# Reshaping a nanobody against an Lrp/AsnC regulator

The surface this nanobody covers includes a glutamate-rich helix, a second helical stretch of mixed charge, and adjoining proline-containing loops. It belongs to an Lrp/AsnC family transcriptional regulator from Candidatus Bathyarchaeota archaeon.

Target: MNLKSGSEDEVCEALTEYPEVKEVAVIYGEYDALIKVKTENMKSLDTFIIEKLRSIPNIFLTATMLIAKQYK

Starting nanobody: QVQLVESGGGLVQAGGSLRLSCAASGFSSPPYLMAWYRQAPGKEREWVAAITRSGNDEKYADSVKGRFTISRDNAKNTVYLQMNSLKPEDTAVYYCYVLQHGDYWGQGTQVTVSA

This is the structural model for those sequences.
Amino acid sequence: MNLKSGSEDEVCEALTEYPEVKEVAVIYGEYDALIKVKTENMKSLDTFIIEKLRSIPNIFLTATMLIAKQYK
Amino acid sequence: QVQLVESGGGLVQAGGSLRLSCAASGFSSPPYLMAWYRQAPGKEREWVAAITRSGNDEKYADSVKGRFTISRDNAKNTVYLQMNSLKPEDTAVYYCYVLQHGDYWGQGTQVTVSA
């Protein structure tokens, strides 16, 4: 996710409050923050993104990556 | 115990205005996010507007930009939705939403806009 400069703490603190969100981190690199989302299925994931994530002020860009296999 | 009490819905003619209120109680601190959603008959629930704890940052769905204004009063833990230039397409049940240690939904208030 790319965030408005200076809004990182407010946005990330709000993101920790969603039941679907398991991890929230401010990161170095091309993106400003990373979240790990767990839902029951792809429909629930789309609903979370469109209905909840999209509603948060100061998030300008998101990229979604699906975990195919987790080793650790 | 957490309670969300919505008010201000009703019947209005197209071009008219309504102001929705939602009083939130049972929270120990001002919610991180307060928002309004709506659901028209036979449609999926959709997000309308959201406001952050500070009240300084608001966001609106494209369909309501310029017509609706969200605000909040942290002393009363209340969120408002001022709806102007209402259209028949705005007819729906409007739900209050609070994000604070999980998500909380109100029971909804009906808004009906007649042509």
């Amino acid at each position: 996710m790319n965030l408005k400069s200076g809004s990182e703490d407010e946005v990330c603190e709000a993101l920790t409050e969603y039941p679907e969100v398991k991890e929230v981190a401010v990161i170095y690199g091309e993106y400003d923050a990373l979240i790990k989302v767990k839902t029951e299925n792809m429909k629930s994931l789309d609903t979370f993104i469109i209905e909840k994530l999209r509603s948060i002020p100061n998030i300008f860009l998101t990229a979604t990556m699906l975990i195919a296999k987790q080793y650790k | 115990q957490v309670q969300l009490v919505e008010s201000g819905g009703g019947l209005v003619q197209a071009g008219g205005s309504l102001r929705l209120s939602c009083a939130a109680s049972g929270f120990s601190s001002p919610p991180y996010l307060m928002a309004w959603y709506r659901q028209a008959p036979g449609k999926e629930r959709e997000w309308v507007a959201a406001i952050t704890r500070s009240g300084n940052d608001e966001k609106y769905a494209d369909s309501v930009k310029g017509r609706f204004t969200i605000s909040r009063d942290n002393a009363k833990n209340t969120v408002y939705l001022q709806m102007n230039s209402l259209k028949p397409e705005d007819t729906a049940v409007y739900y209050c939403y609070v994000l604070q240690h999980g998500d909380y939904w109100g029971q909804g208030t009906q808004v009906t806009v007649s042509a």

Every interface here is modelled, and every binding effect is computed rather than measured. Numbering runs sequentially along each chain. Replaced residues belong to the binder, and the partners they touch belong to the target. Each mutant is built from, and compared with, the best design so far.

## Tyr32 to Arg, Ser54 to Thr

Tyr32 in CDR1 lies against target Glu13, Ala14 and Glu17; Ser54 in CDR2 grazes Glu10. Does this mutant bind less or more avidly?

Prediction: Less avidly. No reliable pose emerges to explain why.

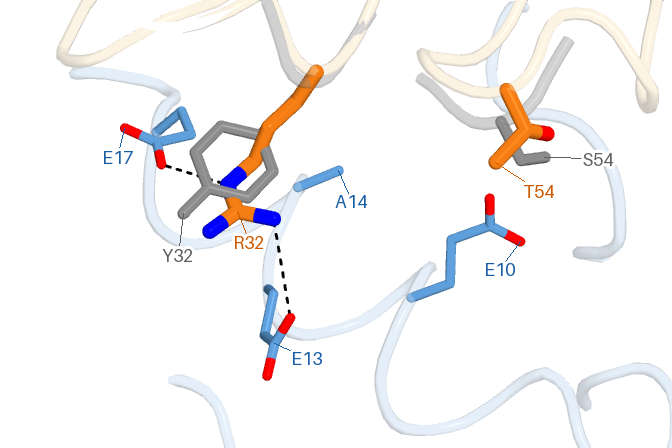
Tyr32 to Arg and Ser54 to Thr near Glu10 and Glu17, with old side chains gray, new ones orange and target residues blue. Only one of the repeated predictions is pictured each time, with dashes for its possible hydrogen bonds; some don't hold up in repeat predictions, and the text doesn't count them.

## Thr52 to Glu, Asp103 to Leu

Thr52 touches target Glu10 and Pro57. Asp103 in CDR3 meets Pro19 and forms a salt bridge with Lys52, though like-charged Glu20 is close. Are the replacements tolerated?

Prediction: No, affinity drops. The pose is uncertain, but leucine cannot keep that bridge, and glutamate may repel Glu10.

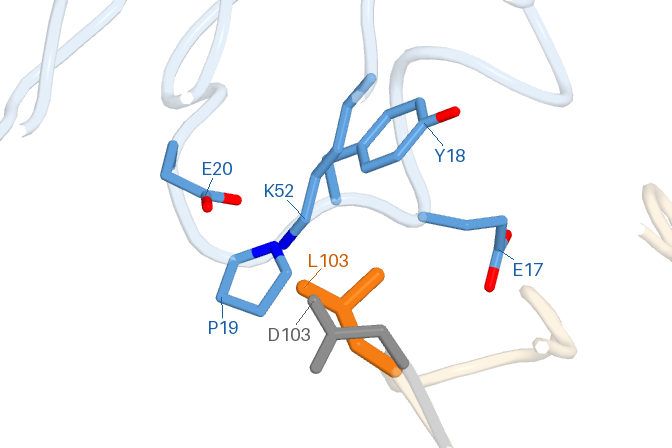
Asp103 to Leu, overlaid on the earlier pose, near target Pro19 and Lys52.

## Ala50 to Arg, Lys59 to Tyr, Tyr97 to Phe

Ala50 touches target Ser55, Lys59 hydrogen-bonds to Arg54's backbone, and Tyr97 brushes Tyr18 and Lys52. Which way does binding move?

Prediction: Downward. Arginine may be too bulky here, though no dependable structure shows this.

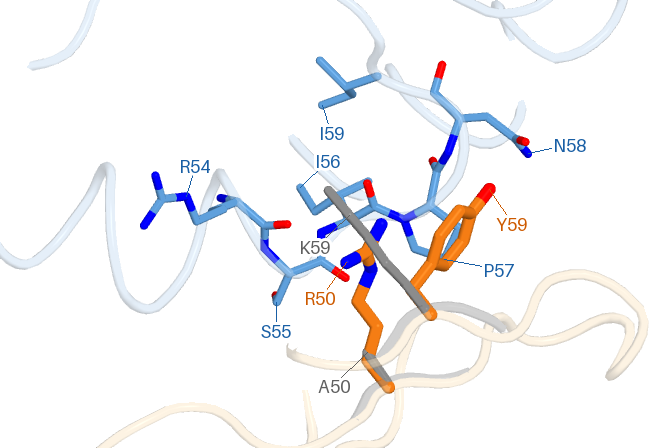
Ala50 to Arg and Lys59 to Tyr, overlaid on the earlier pose, near target Arg54 and Ser55.

## Tyr32 to Asn, Lys59 to Gln, Leu99 to Ile

Tyr32 and Leu99 both cover target Ala14 and Glu17, while Lys59 meets Arg54 and Pro57. Is binding weaker or stronger?

Prediction: Weaker. The binder's placement is unclear, and so is the cause.

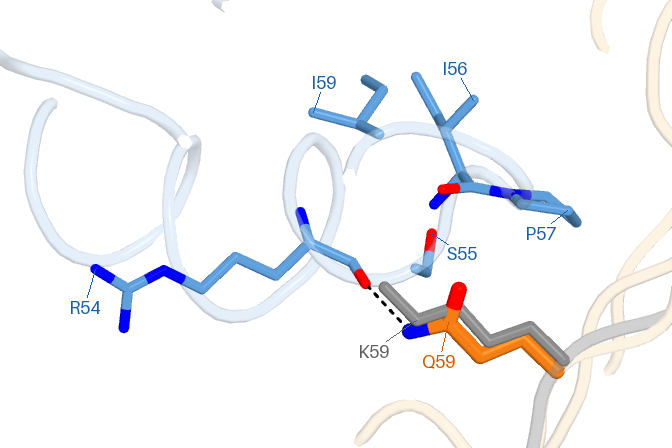
Lys59 to Gln beside target Arg54 and Pro57.

## Tyr32 to Lys, Asp57 to Tyr, Leu99 to Pro

Tyr32 and Leu99 rest on the acidic helix. Asp57 in CDR2 touches target Pro57 and hydrogen-bonds to Asn58, but sits near negatively charged Glu10. Does affinity survive?

Prediction: Yes, and it improves, so all three replacements carry forward. Lys32 keeps the helix contacts and adds a salt bridge to Glu17. Tyr57 spreads over Ser7, Glu10, Pro57 and Asn58 and hydrogen-bonds to Gly6's backbone. Pro99 sits against Glu17 and Tyr18.

Elsewhere, binder Leu33 gains contact with Ala14 and Tyr18, and Thr52 hydrogen-bonds to Glu10, while Gly102 loses its backbone bond to Glu17. Better charge matching plausibly helps, although no single replacement can take the credit.

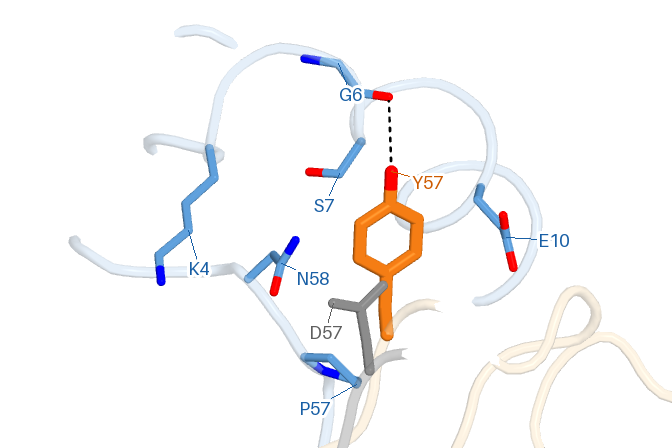
Asp57 to Tyr among target Gly6, Glu10 and Pro57.

## Leu33 to Ser, Thr52 to Tyr, Asp103 to Ser

Leu33 covers target Ala14 and Tyr18, Thr52 bonds to Glu10, and Asp103 pairs with Lys52. Where do these replacements push binding?

Prediction: Sharply downward, with no settled pose. The serines probably sacrifice hydrophobic contact and charge pairing.

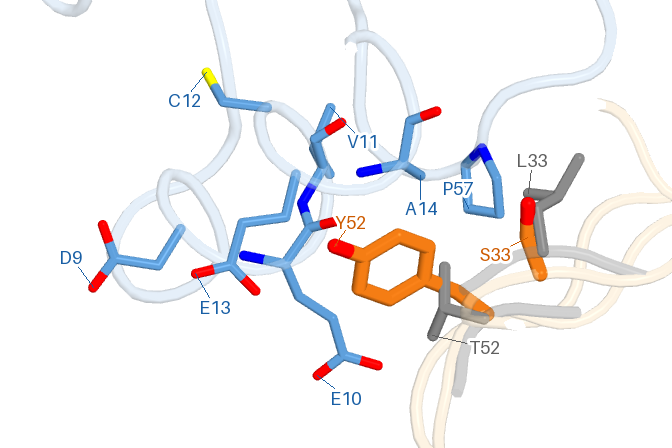
Thr52 to Tyr and Leu33 to Ser, overlaid on the earlier pose, near target Glu10 and Ala14.

## Tyr57 to Leu, Glu58 to Ile, Tyr97 to Leu

Tyr57 reaches target Gly6 and Asn58, Glu58 skims Pro57, and Tyr97 now leans on Tyr18. Is binding looser or tighter?

Prediction: Looser. Leu57 retains Ser7, Glu10 and Pro57 but loses Asn58 and the Gly6 hydrogen bond. Leu97 misses Tyr18, and binder Lys32 loses its salt bridge. Leucine may lack the reach of either tyrosine.

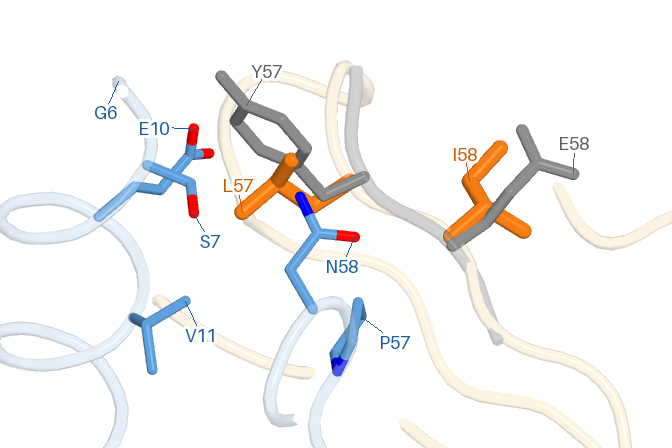
Tyr57 to Leu and Glu58 to Ile near target Gly6 and Pro57.

## Ser54 to Thr, Pro99 to Leu, Asp103 to Thr

Ser54 now hydrogen-bonds to target Glu10, Pro99 touches Glu17 and Tyr18, and Asp103 bridges to Lys52. Is affinity preserved?

Prediction: No, it falls steeply. The geometry is unresolved, but losing the bridge may contribute.

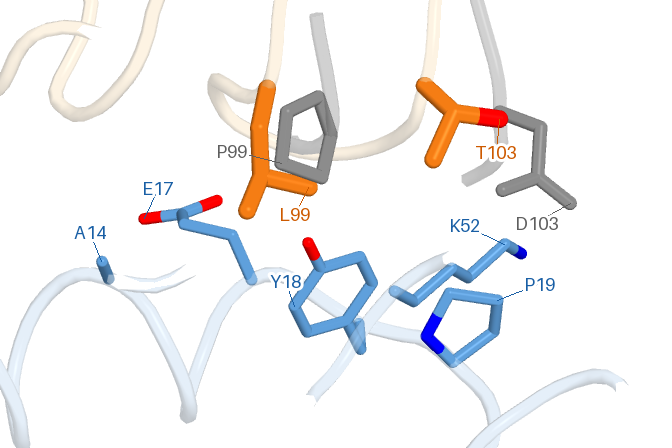
Pro99 to Leu and Asp103 to Thr near target Tyr18 and Lys52.

## Tyr57 to Trp, Tyr97 to Arg, Asp103 to Gly

Tyr57 bonds to target Gly6, Tyr97 contacts Tyr18, and Asp103 pairs with Lys52. Which direction does binding take?

Prediction: Far downward, without a trustworthy pose. Adding positive charge and removing negative charge near Lys52 could be unfavorable.

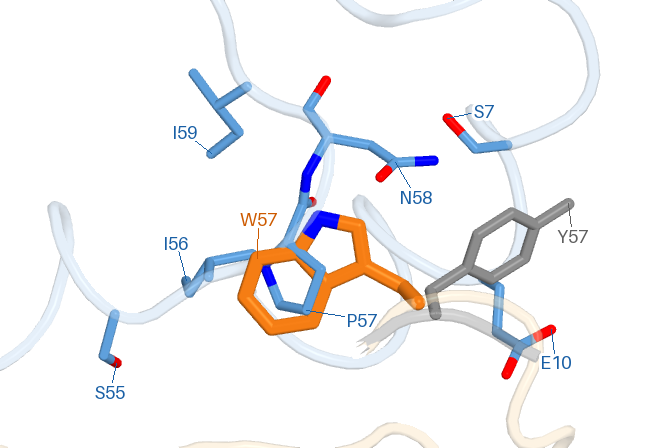
Tyr57 to Trp, overlaid on the earlier pose, near target Glu10 and Pro57.

## Tyr57 to Asp, Gln100 to Arg, His101 to Gly

Tyr57 lies across target Glu10 and Pro57. Gln100 grazes Glu17, to which His101 hydrogen-bonds. Does this mutant hold less or more firmly?

Prediction: Less firmly. Arg100 gains a salt bridge to Glu17 as binder Lys32 loses its own, and Gly101 keeps a backbone bond. Asp57 gives up Gly6 and returns negative charge beside Glu10, a likely penalty.

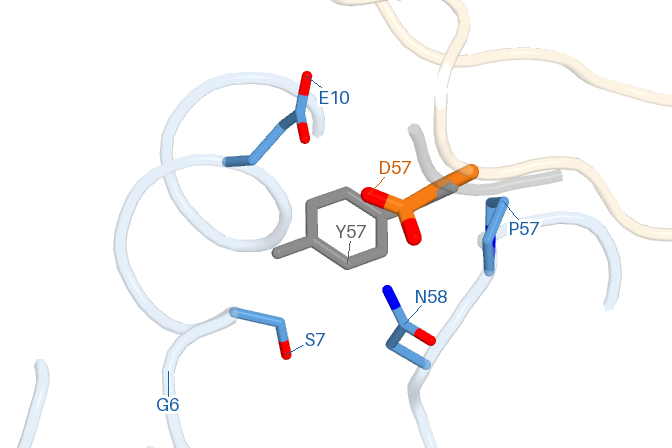
Tyr57 to Asp beside target Glu10 and Asn58.

## Thr52 to Ile, Tyr57 to Arg, Pro99 to Gly

Thr52 and Tyr57 hydrogen-bond to target Glu10 and Gly6 respectively, and Pro99 meets Tyr18. Are these replacements tolerated?

Prediction: No, much affinity is lost. With no clear pose, missing hydroxyls and a floppier CDR3 are only possible causes.

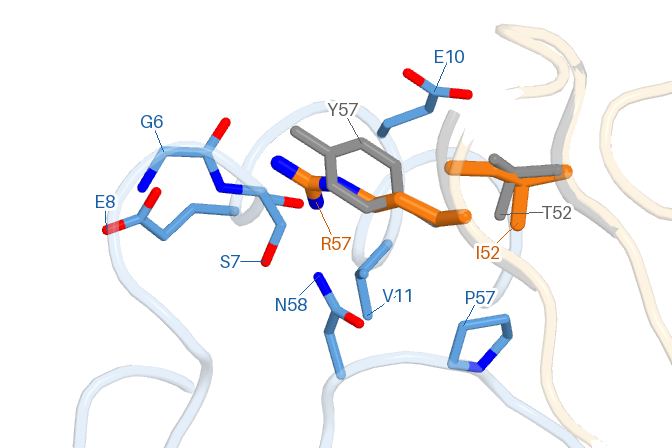
Tyr57 to Arg and Thr52 to Ile, overlaid on the earlier pose, near target Glu10 and Pro57.

## Leu33 to Thr, Ser54 to Thr, Tyr97 to Phe

Leu33 and Tyr97 touch target Tyr18, and Ser54 bonds to Glu10. How does binding shift?

Prediction: Steeply downward. The chemical changes are modest, and no reliable contacts explain the drop.

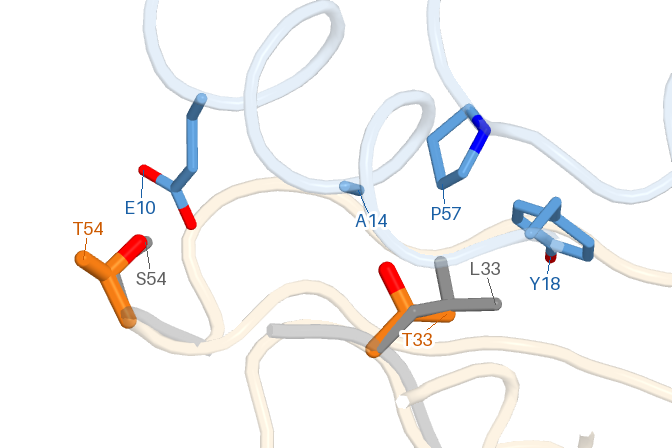
Leu33 to Thr and Ser54 to Thr, overlaid on the earlier pose, near target Glu10 and Tyr18.

## Lys59 to Arg, Gly102 to Arg, Asp103 to Ser

Lys59 bonds to target Arg54, Gly102 brushes Glu17 and Pro19, and Asp103 pairs with Lys52. Is binding weaker or stronger?

Prediction: Much weaker. The arrangement is uncertain, but the missing aspartate is again a suspect.

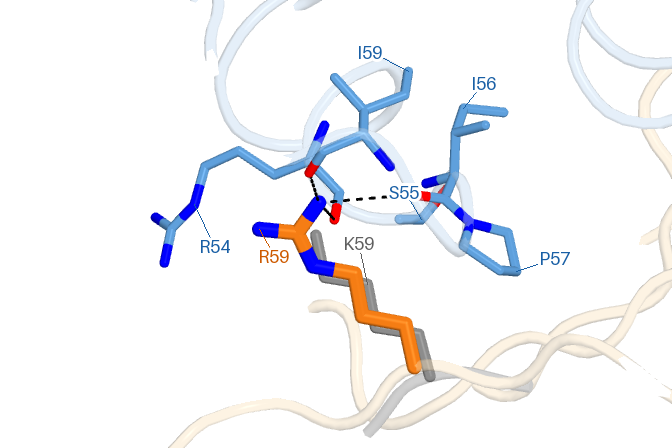
Lys59 to Arg near target Arg54 and Pro57.

## Lys32 to Val, Ser54 to Ala, Asp103 to Met

The old side chains make polar contacts with target Glu17, Glu10 and Lys52 respectively. Does affinity hold?

Prediction: No, it drops heavily and no convincing pose emerges. Nonpolar side chains cannot supply those salt bridges and hydrogen bonds, which probably matters.

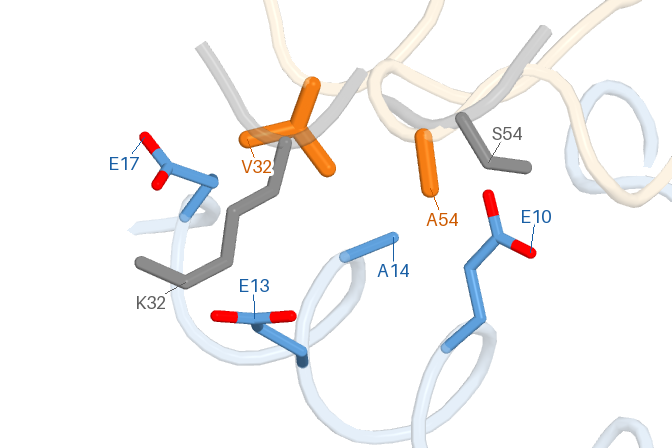
Lys32 to Val and Ser54 to Ala near target Glu10 and Glu17.

## Glu58 to Tyr, Pro99 to Ala, Asp103 to Tyr

Glu58 skims target Pro57, Pro99 rests against Glu17 and Tyr18, and Asp103 meets Pro19 and Lys52. Where does binding go?

Prediction: Far down. CDR3 may lose both shape and charge pairing, though its position is unresolved.

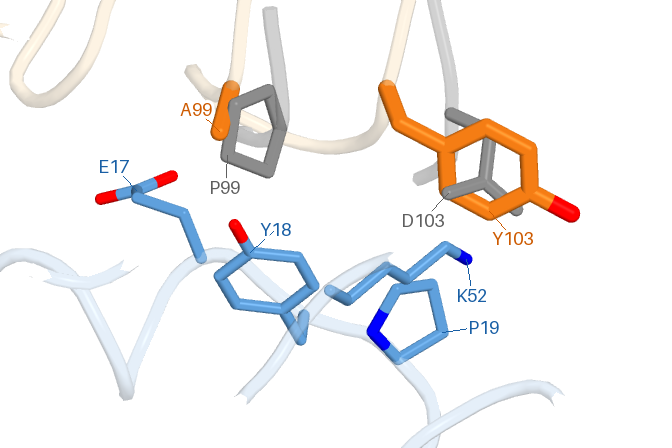
Asp103 to Tyr and Pro99 to Ala near target Tyr18 and Lys52.

## Lys32 to Tyr, Leu33 to Tyr, His101 to Tyr

Lys32 and His101 engage target Glu17, while Leu33 covers Ala14 and Tyr18. Does this mutant bind less or more avidly?

Prediction: Far less avidly, with no dependable placement. The rings remove a positive charge and may crowd the helix.

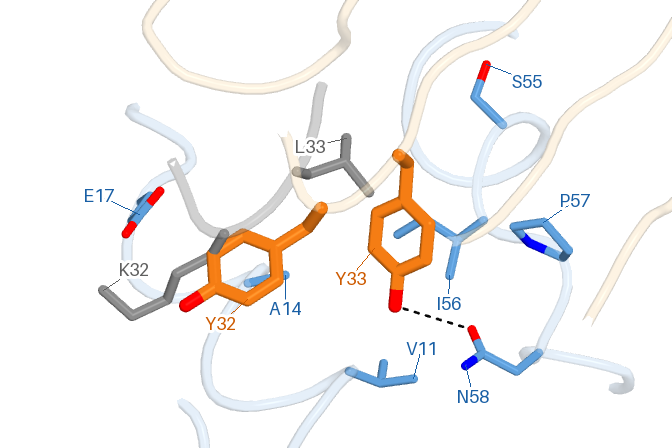
Leu33 to Tyr and Lys32 to Tyr near target Ala14 and Glu17.

## Leu33 to Val, Tyr57 to Asn, Gln100 to Arg

Leu33 contacts target Ala14 and Tyr18, Tyr57 covers Ser7 and Pro57, and Gln100 grazes Glu17. Is affinity retained?

Prediction: No, the loss is large. Shorter side chains at 33 and 57 might leave gaps, but the pose is doubtful.

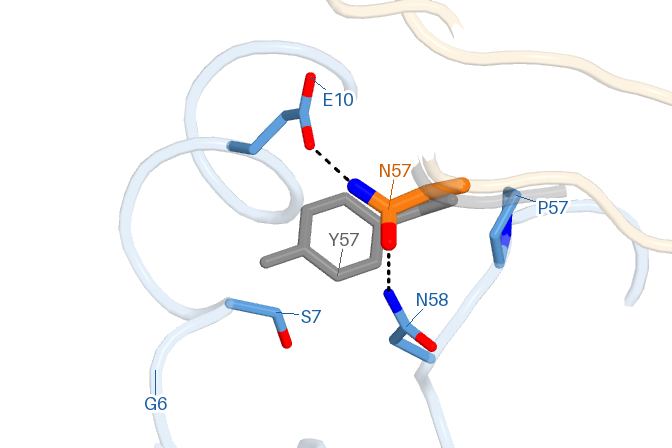
Tyr57 to Asn near target Ser7 and Pro57.

## Ala50 to Thr, His101 to Gly, Gly102 to Arg

Ala50 touches target Ser55, His101 bonds to Glu17 through backbone and side chain, and Gly102 skims Glu17 and Pro19. Which way is binding pushed?

Prediction: Upward, and all three replacements are kept. Thr50 hydrogen-bonds to Ser55's backbone and reaches Pro57. Gly101 retains the backbone bond, while Arg102 makes only glancing contact. Threonine's small polar side chain is a plausible source of the gain, though it is not tested alone.

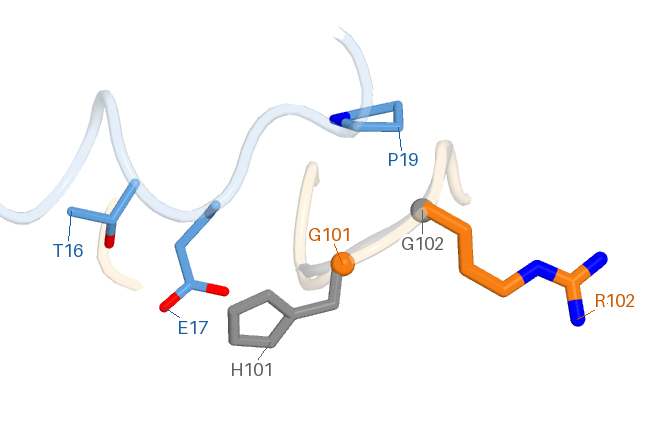
His101 to Gly and Gly102 to Arg near target Glu17 and Pro19.

## Glu58 to Leu, Gln100 to His

Glu58 and Gln100 only brush target Pro57 and Glu17 respectively. Is binding looser or tighter?

Prediction: Tighter, and both replacements stay. His100 hydrogen-bonds to Glu17 through backbone and side chain, and binder Gly101 adds a bond there. Leu58 remains peripheral, and binder Arg53 loses a salt bridge to Glu13. The new bonds and reduced negative charge may outweigh that loss.

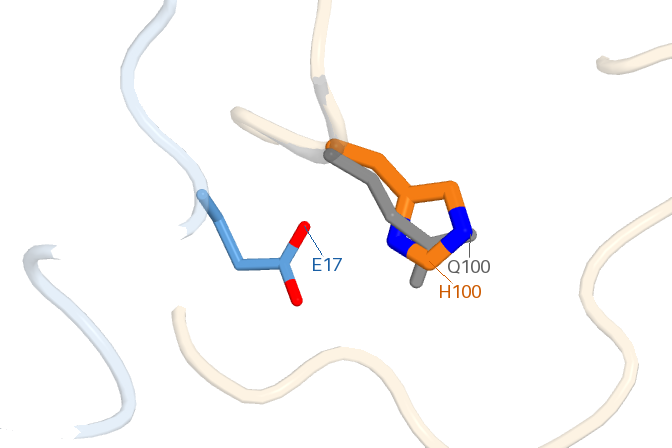
Gln100 to His beside target Glu17.

## What this target wants

The best design overall combines Lys32, Thr50, Tyr57, Leu58, Pro99, His100, Gly101 and Arg102. It is predicted to bind far better than the start, with moderate confidence in its interface.

Final nanobody: QVQLVESGGGLVQAGGSLRLSCAASGFSSPPKLMAWYRQAPGKEREWVATITRSGNYLKYADSVKGRFTISRDNAKNTVYLQMNSLKPEDTAVYYCYVPHGRDYWGQGTQVTVSA

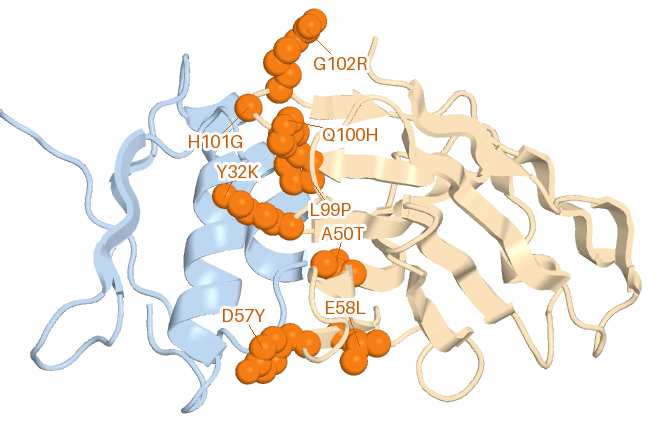
The final complex, with the target pale blue, the binder pale orange and changed side chains as orange spheres.

Along the acidic helix, the predictions favor positive charge and hydrogen-bond donors: binder Lys32, His100 and the Gly101 backbone for target Glu17, and the small hydroxyl side chains of Thr52 and Ser54 for Glu10. Binder Leu33, Tyr97 and Pro99 supply hydrophobic contact around target Tyr18.

Around target Pro57, they favor tyrosine at binder position 57, threonine at 50 and lysine at 59, each also bonding to target backbone. Binder Asp103 pairs with target Lys52. Framework residues Tyr37 and Arg45 hold target Glu51, and Trp47 covers Ser55, though these three are never varied.

The predictions argue against acidic side chains near target Glu10 and against replacing binder Leu33, Tyr57 or Asp103. Because every mutant combines replacements, these preferences are inferences from combinations.